# Tuning a nanobody against a DUF1844 protein

The target is a bacterial DUF1844 domain-containing protein: MGDDALTPEEKAEAERRADEVEEKQTTQAPPVDFNTFVLSLSSTALVHLGAAPPELFPDGQMPPRNLPMAKQSIDLIAMIEEKTQGNLSGEEERLLQQVLYDLRMRYVQAAG

The starting binder is a nanobody of 118 residues: EVQLVESGGGLVQPGGSLRLSCTASGMNLVFPTMGWYRQAPGNQRELAATINDDGFTRYADSVKGRFTISRDKNTVYLQMNSLKPEDTAVYYCHLKDLSRSLEFEDYWGQGTQVTVSS

Backbone model:
Amino acid sequence: MGDDALTPEEKAEAERRADEVEEKQTTQAPPVDFNTFVLSLSSTALVHLGAAPPELFPDGQMPPRNLPMAKQSIDLIAMIEEKTQGNLSGEEERLLQQVLYDLRMRYVQAAG
Amino acid sequence: EVQLVESGGGLVQPGGSLRLSCTASGMNLVFPTMGWYRQAPGNQRELAATINDDGFTRYADSVKGRFTISRDKNTVYLQMNSLKPEDTAVYYCHLKDLSRSLEFEDYWGQGTQVTVSS
């Protein structure tokens, strides 16, 4: 009945083979980094808060502030913190906590 | 630490072409915008062209139709065609990225001289 599930050994072998393929390529993508992922999500919230610089937009046309979408972006990051409890390094946990604090404070100030 | 290495400047006749390149290293690629600013003697540094991670471009009006910015990962290129004497300036590679403290920070190259002269 469990024949369809991969064993831990099969999962580890698949990962090793994928890493070997990547090493043989002439161009490699940057390594996955949890903190970069969190900061990427934070930039979305910053755009909705009106805190992103004009260089990010075509012809410098800044989108209007969108507080409901800013809140949704912040809530997404909060859900990530909840779902990753017990699986983060101390540095990763501190970044998430600091990012959420900062974004929530900016949201409150913008909601004014 | 973020470093920007520029190349491709030089002396060219009016109507000529140059291609600038800039490679960024050591940076955190959260939401980088890369591009080129230029500064002629006695003037303030001004935008020439930028490109973001999604490929959206922005040009100064004075260079539209003559300059083309493109990007391959951490390397940005500026193709400068139909060059005019008023394009003479030091061209600075520029990068803007989001820091871990949620601040957008600017990084600058050392600059490369472009001289358009008969």

The site includes a helical face with target Leu39, Ser43 and Leu46, a proline-rich stretch around Glu55 and Leu56, and another helix bearing Leu95 to Arg106. Numbering runs sequentially along each chain, not by an antibody scheme.

All structures and binding outcomes here are computed, not measured. Each trial modifies the best design so far, called the baseline.

## Trial 1: F31M + R100T

Problem: In the binder's CDR1, Phe31 rests on target Ser43. In CDR3, Arg100 contacts target Leu95 and forms a salt bridge with Glu91. Does this variant's predicted binding exceed, match or fall short of the baseline's?

Solution: It exceeds it, and both substitutions carry forward. Met31 keeps target Ser43 and adds Leu56, while Thr100 keeps Leu95 without the bridge. Binder Asn28 gains a hydrogen bond to target Asp33. Flexible methionine may fit better, though neither substitution is tested alone.

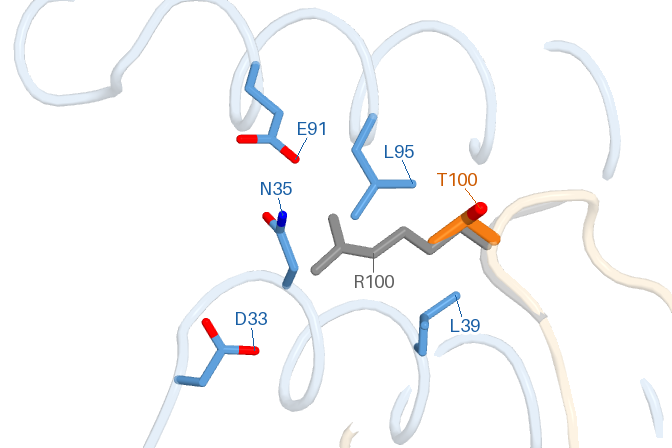
R100T near target Glu91 and Leu95, with the old side chain gray, the new one orange and target residues blue. Each close-up shows one of several predicted models, with close polar atoms joined by dashes; the discussion ignores those that don't recur across predictions.

## Trial 2: L29E + F104Y

Problem: Binder Leu29 in CDR1 grazes target Thr36, and Phe104 in CDR3 lies against target Ala52, Pro53 and Leu56. Is this pair likely to hurt the interaction?

Solution: Yes, predicted binding weakens. Tyr104 keeps those partners and adds target Leu46, Glu29 brushes Ser43, and binder Asn28 loses its hydrogen bonds. Extra polarity near a greasy surface may be costly, but the contacts don't settle it.

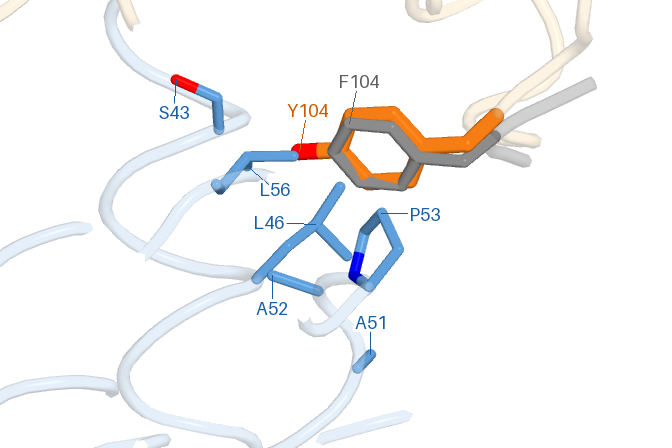
F104Y beside target Leu46, Ala52, Pro53 and Leu56.

## Trial 3: V30G + T100V

Problem: Binder Val30 in CDR1 sits on target Leu39, and Thr100 on target Leu95. Is the variant predicted to be stronger or weaker?

Solution: Neither, so the baseline stays. Gly30 only skims target Thr36 and Ser40, while Val100, shaped like threonine, keeps Leu95. Binder Asn28 now contacts target Leu39, perhaps making up for the missing side chain.

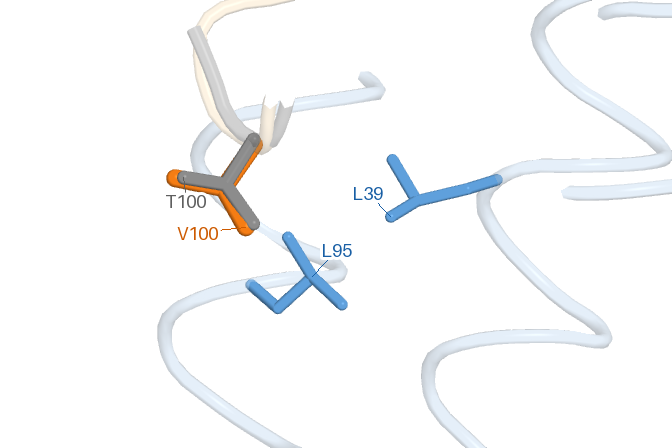
T100V with target Leu39 and Leu95.

## Trial 4: V30I + T33S

Problem: Binder Val30 contacts target Leu39, while Thr33, also in CDR1, grazes target Glu55 and Leu56. Does predicted binding go up, down or stay flat?

Solution: Up, making this the new baseline. Ile30 spans target Thr36 and Leu39, and Ser33 only brushes Leu56. Binder Pro32 settles on target Leu56, Phe104 contacts Leu46, and Arg58 hydrogen-bonds to the Glu55 backbone, although Asn28 loses its bonds. Together, a larger side chain and a smaller one may seat the loop more snugly.

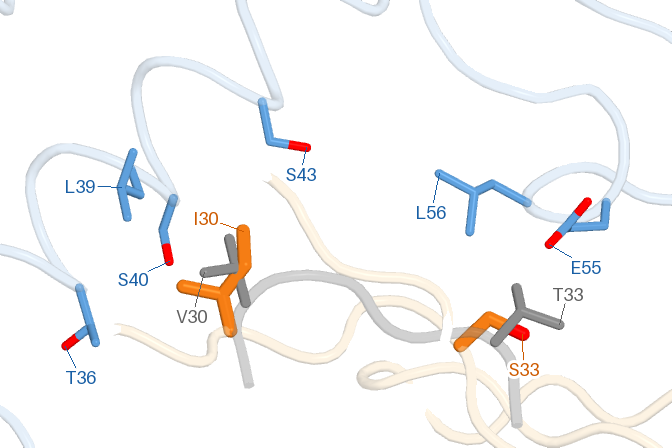
V30I + T33S near target Thr36, Leu39, Glu55 and Leu56.

## Trial 5: S33I + L102E

Problem: Binder Ser33 skims target Leu56. Leu102 in CDR3 nestles against target Val99, Asp102 and Leu103, with a backbone hydrogen bond to Arg106. Could this pair weaken the interaction?

Solution: Yes, the predicted loss is large. The pose shifts, and neither new residue holds a steady contact. Glutamate probably suits a hydrophobic patch beside an aspartate poorly, and Ile33 may add crowding.

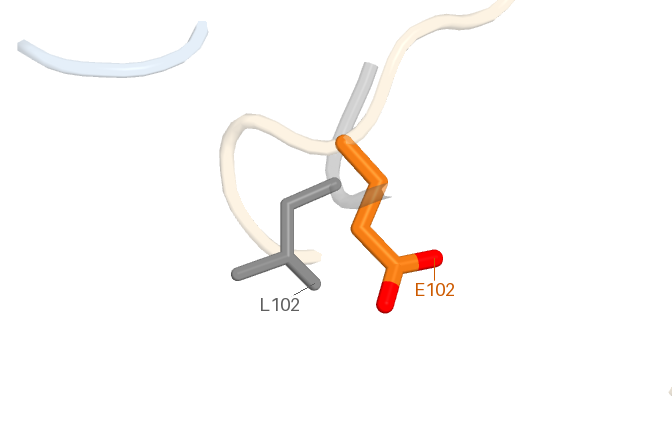
L102E, with the old binder overlaid on the new pose and no target residue near enough to draw.

## Trial 6: S33T + E103P

Problem: Binder Ser33 lightly touches target Leu56, and Glu103 in CDR3 forms a salt bridge with target Arg106. What is the predicted verdict: tighter, looser or the same?

Solution: Much looser, with no reliable pose. Earlier baselines tolerate Thr33, so suspicion falls on proline, which removes the charge and constrains the backbone.

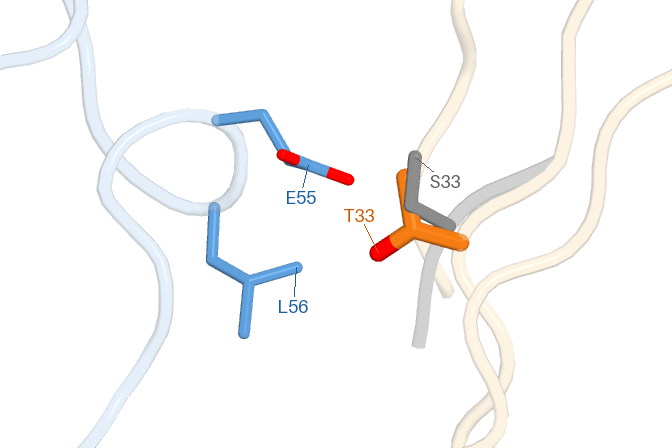
S33T overlaid on the baseline pose, near target Glu55 and Leu56.

## Trial 7: K96R + S99R

Problem: In CDR3, binder Lys96 lies against target Pro53 and forms a salt bridge with Glu55, while Ser99 grazes target Leu39. Does the variant match, exceed or fall short of the baseline?

Solution: Its predicted binding falls far short, and its placement is uncertain. Arg96 preserves the charge, but either arginine could be too bulky.

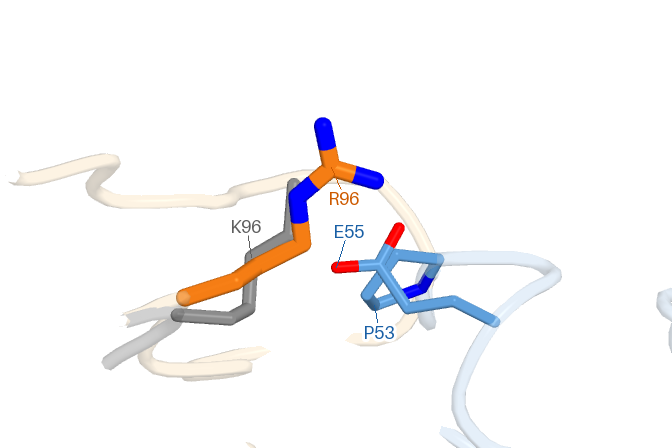
K96R overlaid on the baseline pose, beside target Pro53 and Glu55.

## Trial 8: L98E + S101G

Problem: In CDR3, binder Leu98 covers target Leu39, Ser43 and Leu46, and Ser101 skims target Gln98, Asp102 and Arg106. Is this pair likely to hurt?

Solution: Yes, predicted binding drops sharply, leaving no dependable pose. Burying a charge between leucines is probably expensive, and glycine may loosen the loop.

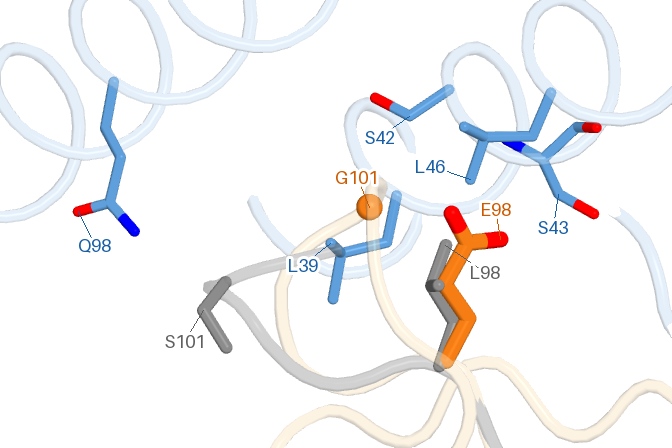
L98E + S101G overlaid on the baseline pose, near target Leu39, Ser43, Leu46 and Gln98.

## Trial 9: I30T + R58D

Problem: Binder Ile30 rests on target Thr36 and Leu39. Arg58 in CDR2 leans on target Glu55 and hydrogen-bonds to the backbone of Glu55 and Phe57. Is the variant stronger or weaker?

Solution: Far weaker in the prediction, with no convincing pose. Aspartate cannot donate those bonds and may be repelled by target Glu55 and Asp59. Threonine also offers less hydrophobic surface.

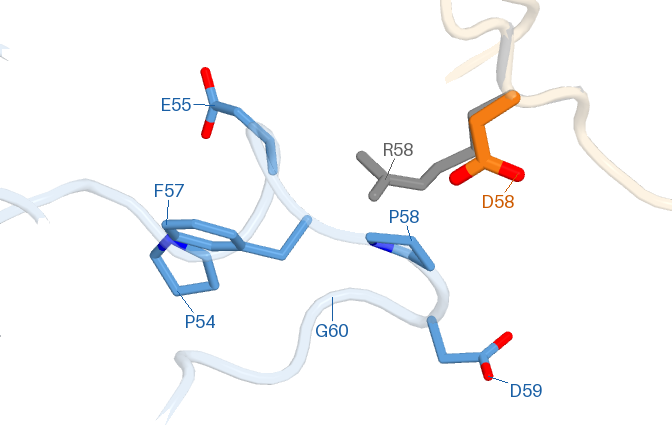
R58D overlaid on the baseline pose, near target Glu55, Phe57 and Asp59.

## Trial 10: N28D + L98R

Problem: Binder Asn28 in CDR1 brushes target Asn35, Thr36 and Leu39, while Leu98 sits on target Leu39, Ser43 and Leu46. Up, down or flat?

Solution: Predicted binding goes steeply down. Arg98 hydrogen-bonds to target Ser42 and Ser43 and keeps Leu46, but gives up Leu39. Asp28 bonds to target Thr36 yet approaches the like-charged Asp33. The new bonds seemingly cannot repay the repulsion and lost packing.

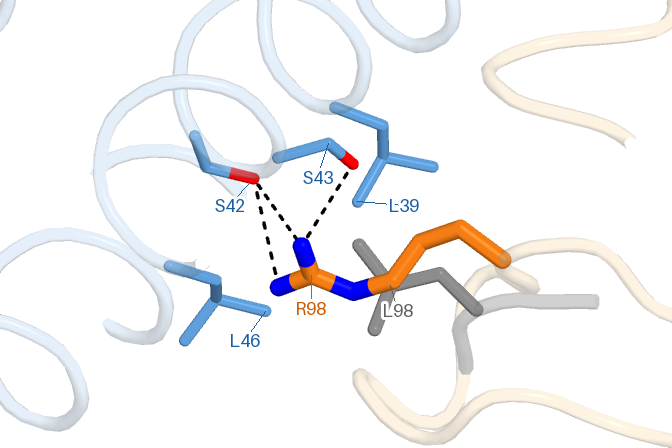
L98R among target Leu39, Ser42, Ser43 and Leu46.

## Trial 11: L29I + S33G

Problem: Binder Leu29 and Ser33 make only glancing contact, with target Thr36 and Leu56 respectively. Could these substitutions weaken the interaction?

Solution: Yes, predicted binding is far weaker. Ile29 gains target Leu39 and Ser40, but Gly33 has no steady partner and binder Arg58 loses its bonds to the target backbone. These lightly touching positions may help shape CDR1.

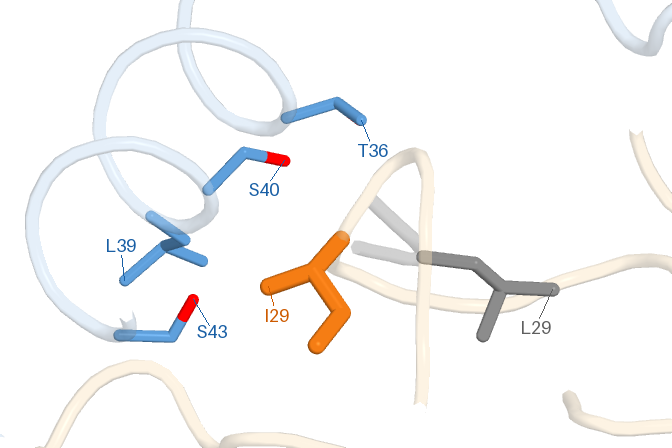
L29I near target Leu39 and Ser40, with the old binder overlaid on the new pose.

## Trial 12: R58Q + K96R

Problem: Binder Arg58 bonds to the backbone of target Glu55 and Phe57, and Lys96 contacts target Pro53 and pairs with Glu55. Tighter, looser or the same?

Solution: Much looser, as modelled. Arg96 retains lysine's contacts, but Gln58 holds only target Phe57. Binder Pro32, Thr100 and Phe104 each lose some packing, suggesting that a small local change unsettles the wider fit.

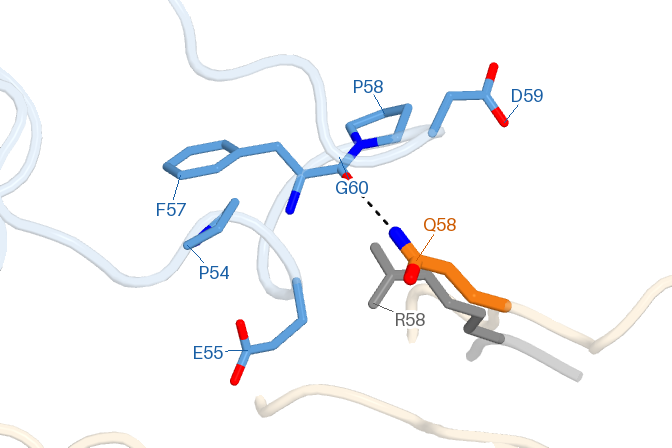
R58Q beside target Glu55 and Phe57.

## Trial 13: T100K + F104G

Problem: Binder Thr100 contacts target Leu95 and makes a backbone hydrogen bond with Gln98. Phe104 covers target Leu46, Ala52 and Pro53. Does the variant exceed, match or fall short of the baseline?

Solution: It is predicted to fall far short, with no settled pose. Position 100 has already accommodated a long, positive side chain, so losing the ring is the likelier cause.

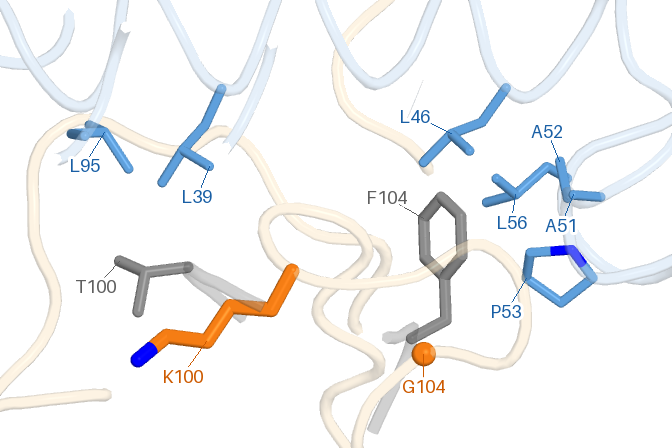
T100K + F104G overlaid on the baseline pose, near target Leu46, Pro53 and Leu95.

## Trial 14: R58Y + K96R

Problem: Binder Arg58 and Lys96 both engage target Glu55, through its backbone and its charge respectively. Is this pair likely to hurt?

Solution: Yes, expected binding is far poorer and the pose is unresolved. Tyrosine probably cannot reproduce arginine's bonding. Still, every variant with K96R fares badly, so it may share the blame.

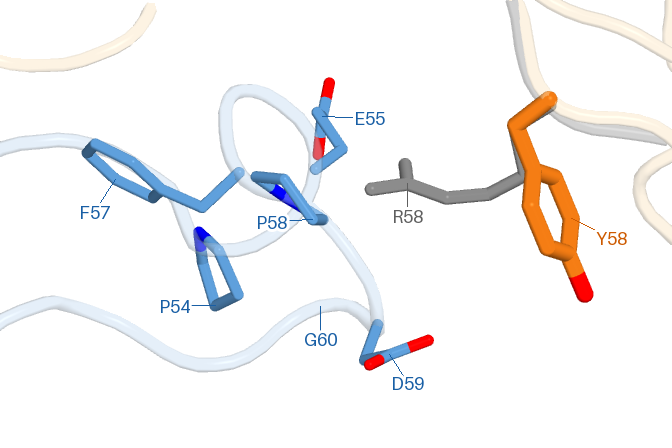
R58Y overlaid on the baseline pose, near target Glu55, Phe57 and Pro58.

## Trial 15: S99T + F104H

Problem: Binder Ser99 skims target Leu39, and Phe104 rests on target Leu46, Ala52 and Pro53. Stronger or weaker?

Solution: Much weaker by prediction, with no trustworthy pose. Histidine's smaller, polar ring may suit this nonpolar patch poorly, though branched Thr99 could also strain the loop.

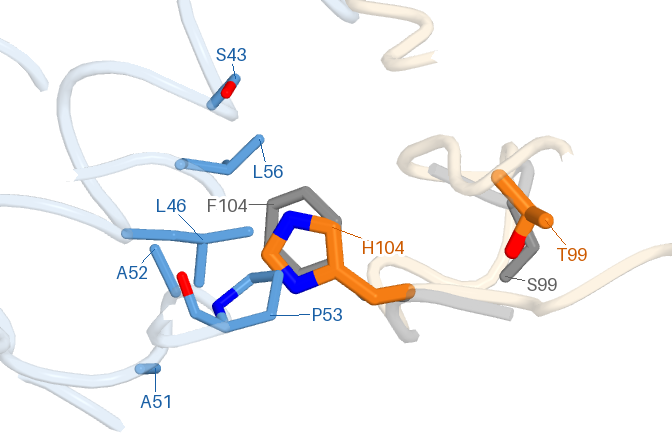
S99T + F104H overlaid on the baseline pose, near target Leu46, Ala52 and Pro53.

## Trial 16: L29F + I30V

Problem: Binder Leu29 grazes target Thr36, while Ile30 lies against target Thr36 and Leu39. Up, down or flat?

Solution: Predicted binding goes down. Phe29 still only grazes target Thr36, and Val30 contacts Leu39 and Ser40. Binder Pro32 leaves target Leu56 and Arg58 loses its backbone bonds, perhaps because CDR1 sits differently.

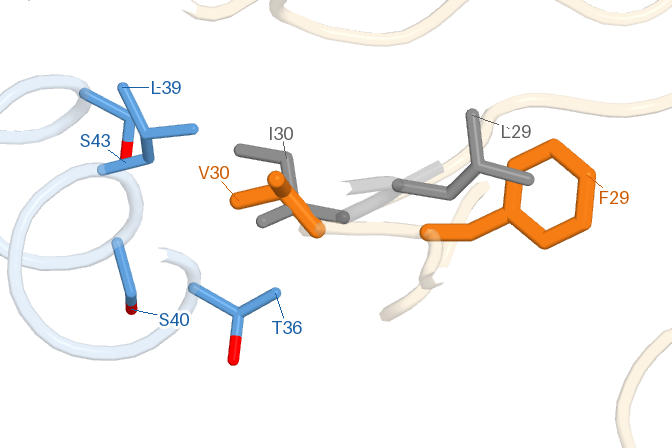
L29F + I30V near target Thr36, Leu39 and Ser40.

## Trial 17: S99D + F104L

Problem: Binder Ser99 lies at the edge of target Leu39, and Phe104 contacts target Leu46, Ala52 and Pro53. Could this pair weaken the interaction?

Solution: Yes, predicted binding falls heavily and no clear pose emerges. Leucine may lack the ring's breadth, or Asp99 may bring charge too near target Leu39.

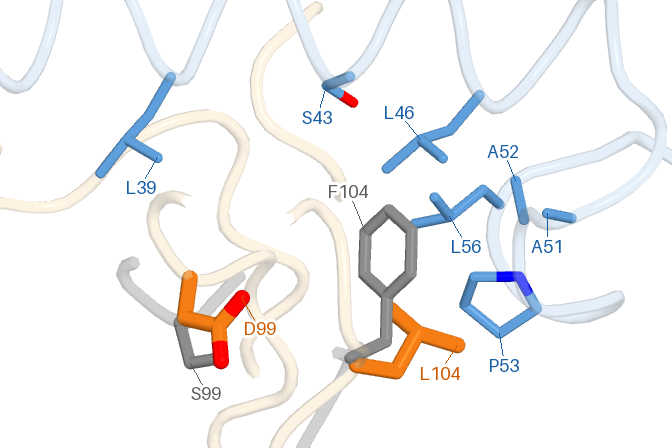
S99D + F104L overlaid on the baseline pose, near target Leu39, Leu46 and Pro53.

## Trial 18: L29N + T100L

Problem: Binder Leu29 brushes target Thr36, while Thr100 contacts target Leu95 and bonds to Gln98. Tighter, looser or the same?

Solution: About the same in the prediction, so the baseline stands. Asn29 has no steady contact, but Leu100 reaches target Asn35, Leu39 and Leu95, and binder Met31 gains target Val47, Leu56 and Phe57. Packing lost at binder Pro32 and Phe104 may offset these gains.

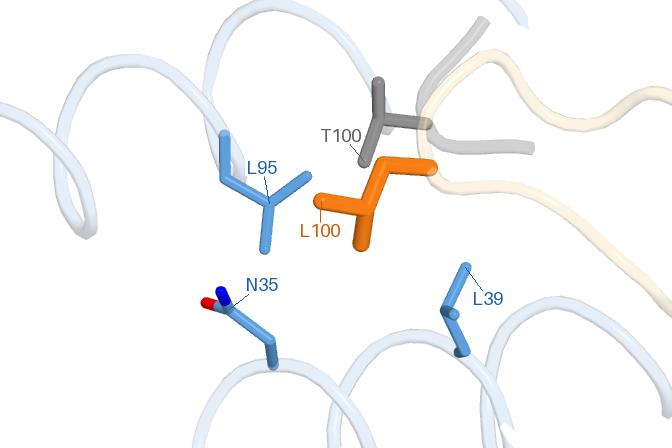
T100L among target Asn35, Leu39 and Leu95.

## Trial 19: I30V + P32Y

Problem: Binder Ile30 sits on target Thr36 and Leu39, and Pro32 in CDR1 on target Leu56. Does the variant match, exceed or fall short of the baseline?

Solution: Its predicted binding falls far short, without a credible pose. Valine is tolerated in earlier baselines, so trading compact, rigid proline for bulky tyrosine is the likelier problem.

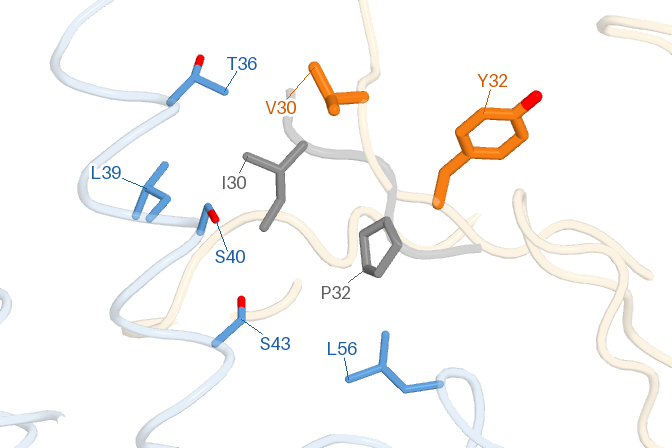
I30V + P32Y overlaid on the baseline pose, near target Thr36, Leu39 and Leu56.

## The best design

The best design comes from trial 4 and carries V30I + F31M + T33S + R100T: EVQLVESGGGLVQPGGSLRLSCTASGMNLIMPSMGWYRQAPGNQRELAATINDDGFTRYADSVKGRFTISRDKNTVYLQMNSLKPEDTAVYYCHLKDLSTSLEFEDYWGQGTQVTVSS

Its predicted binding is far better than the starting nanobody's, though the modelled interface is only moderately confident.

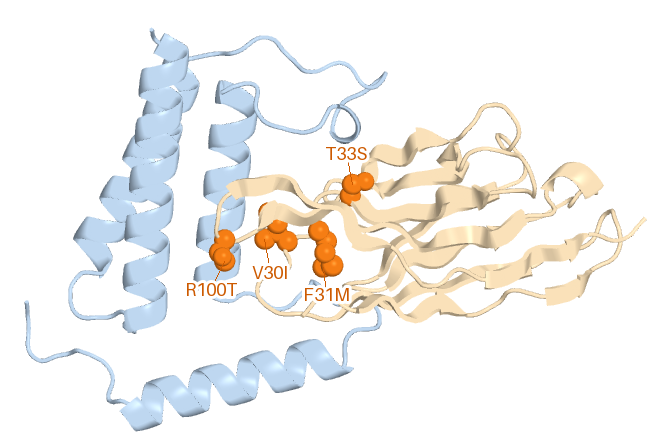
The final complex, with the target pale blue, the binder pale orange and the substituted side chains as orange spheres.

## What this target wants

Because substitutions come in pairs, these preferences are inferences. The predictions favor hydrophobic binder side chains on the target's helices: Ile30 on Thr36 and Leu39, Leu98 between Leu39 and Leu46, Leu102 on Val99 and Leu103, and Phe104 across Leu46, Ala52 and Pro53. Binder Met31, compact Pro32 and small Ser33 suit CDR1, while position 100 accepts threonine, valine or leucine.

Around that core, they favor binder Lys96 paired with target Glu55, binder Glu103 with target Arg106, and binder Arg58 bonded to the target backbone. Binder Asn52 and Phe56 also contact target Leu56 and Pro58, respectively, but are untested.

The predictions argue against charge at binder positions 98 and 102, bulk at 32, proline at 103, and replacing Arg58, Lys96, Ser99 or Phe104, even with a close relative.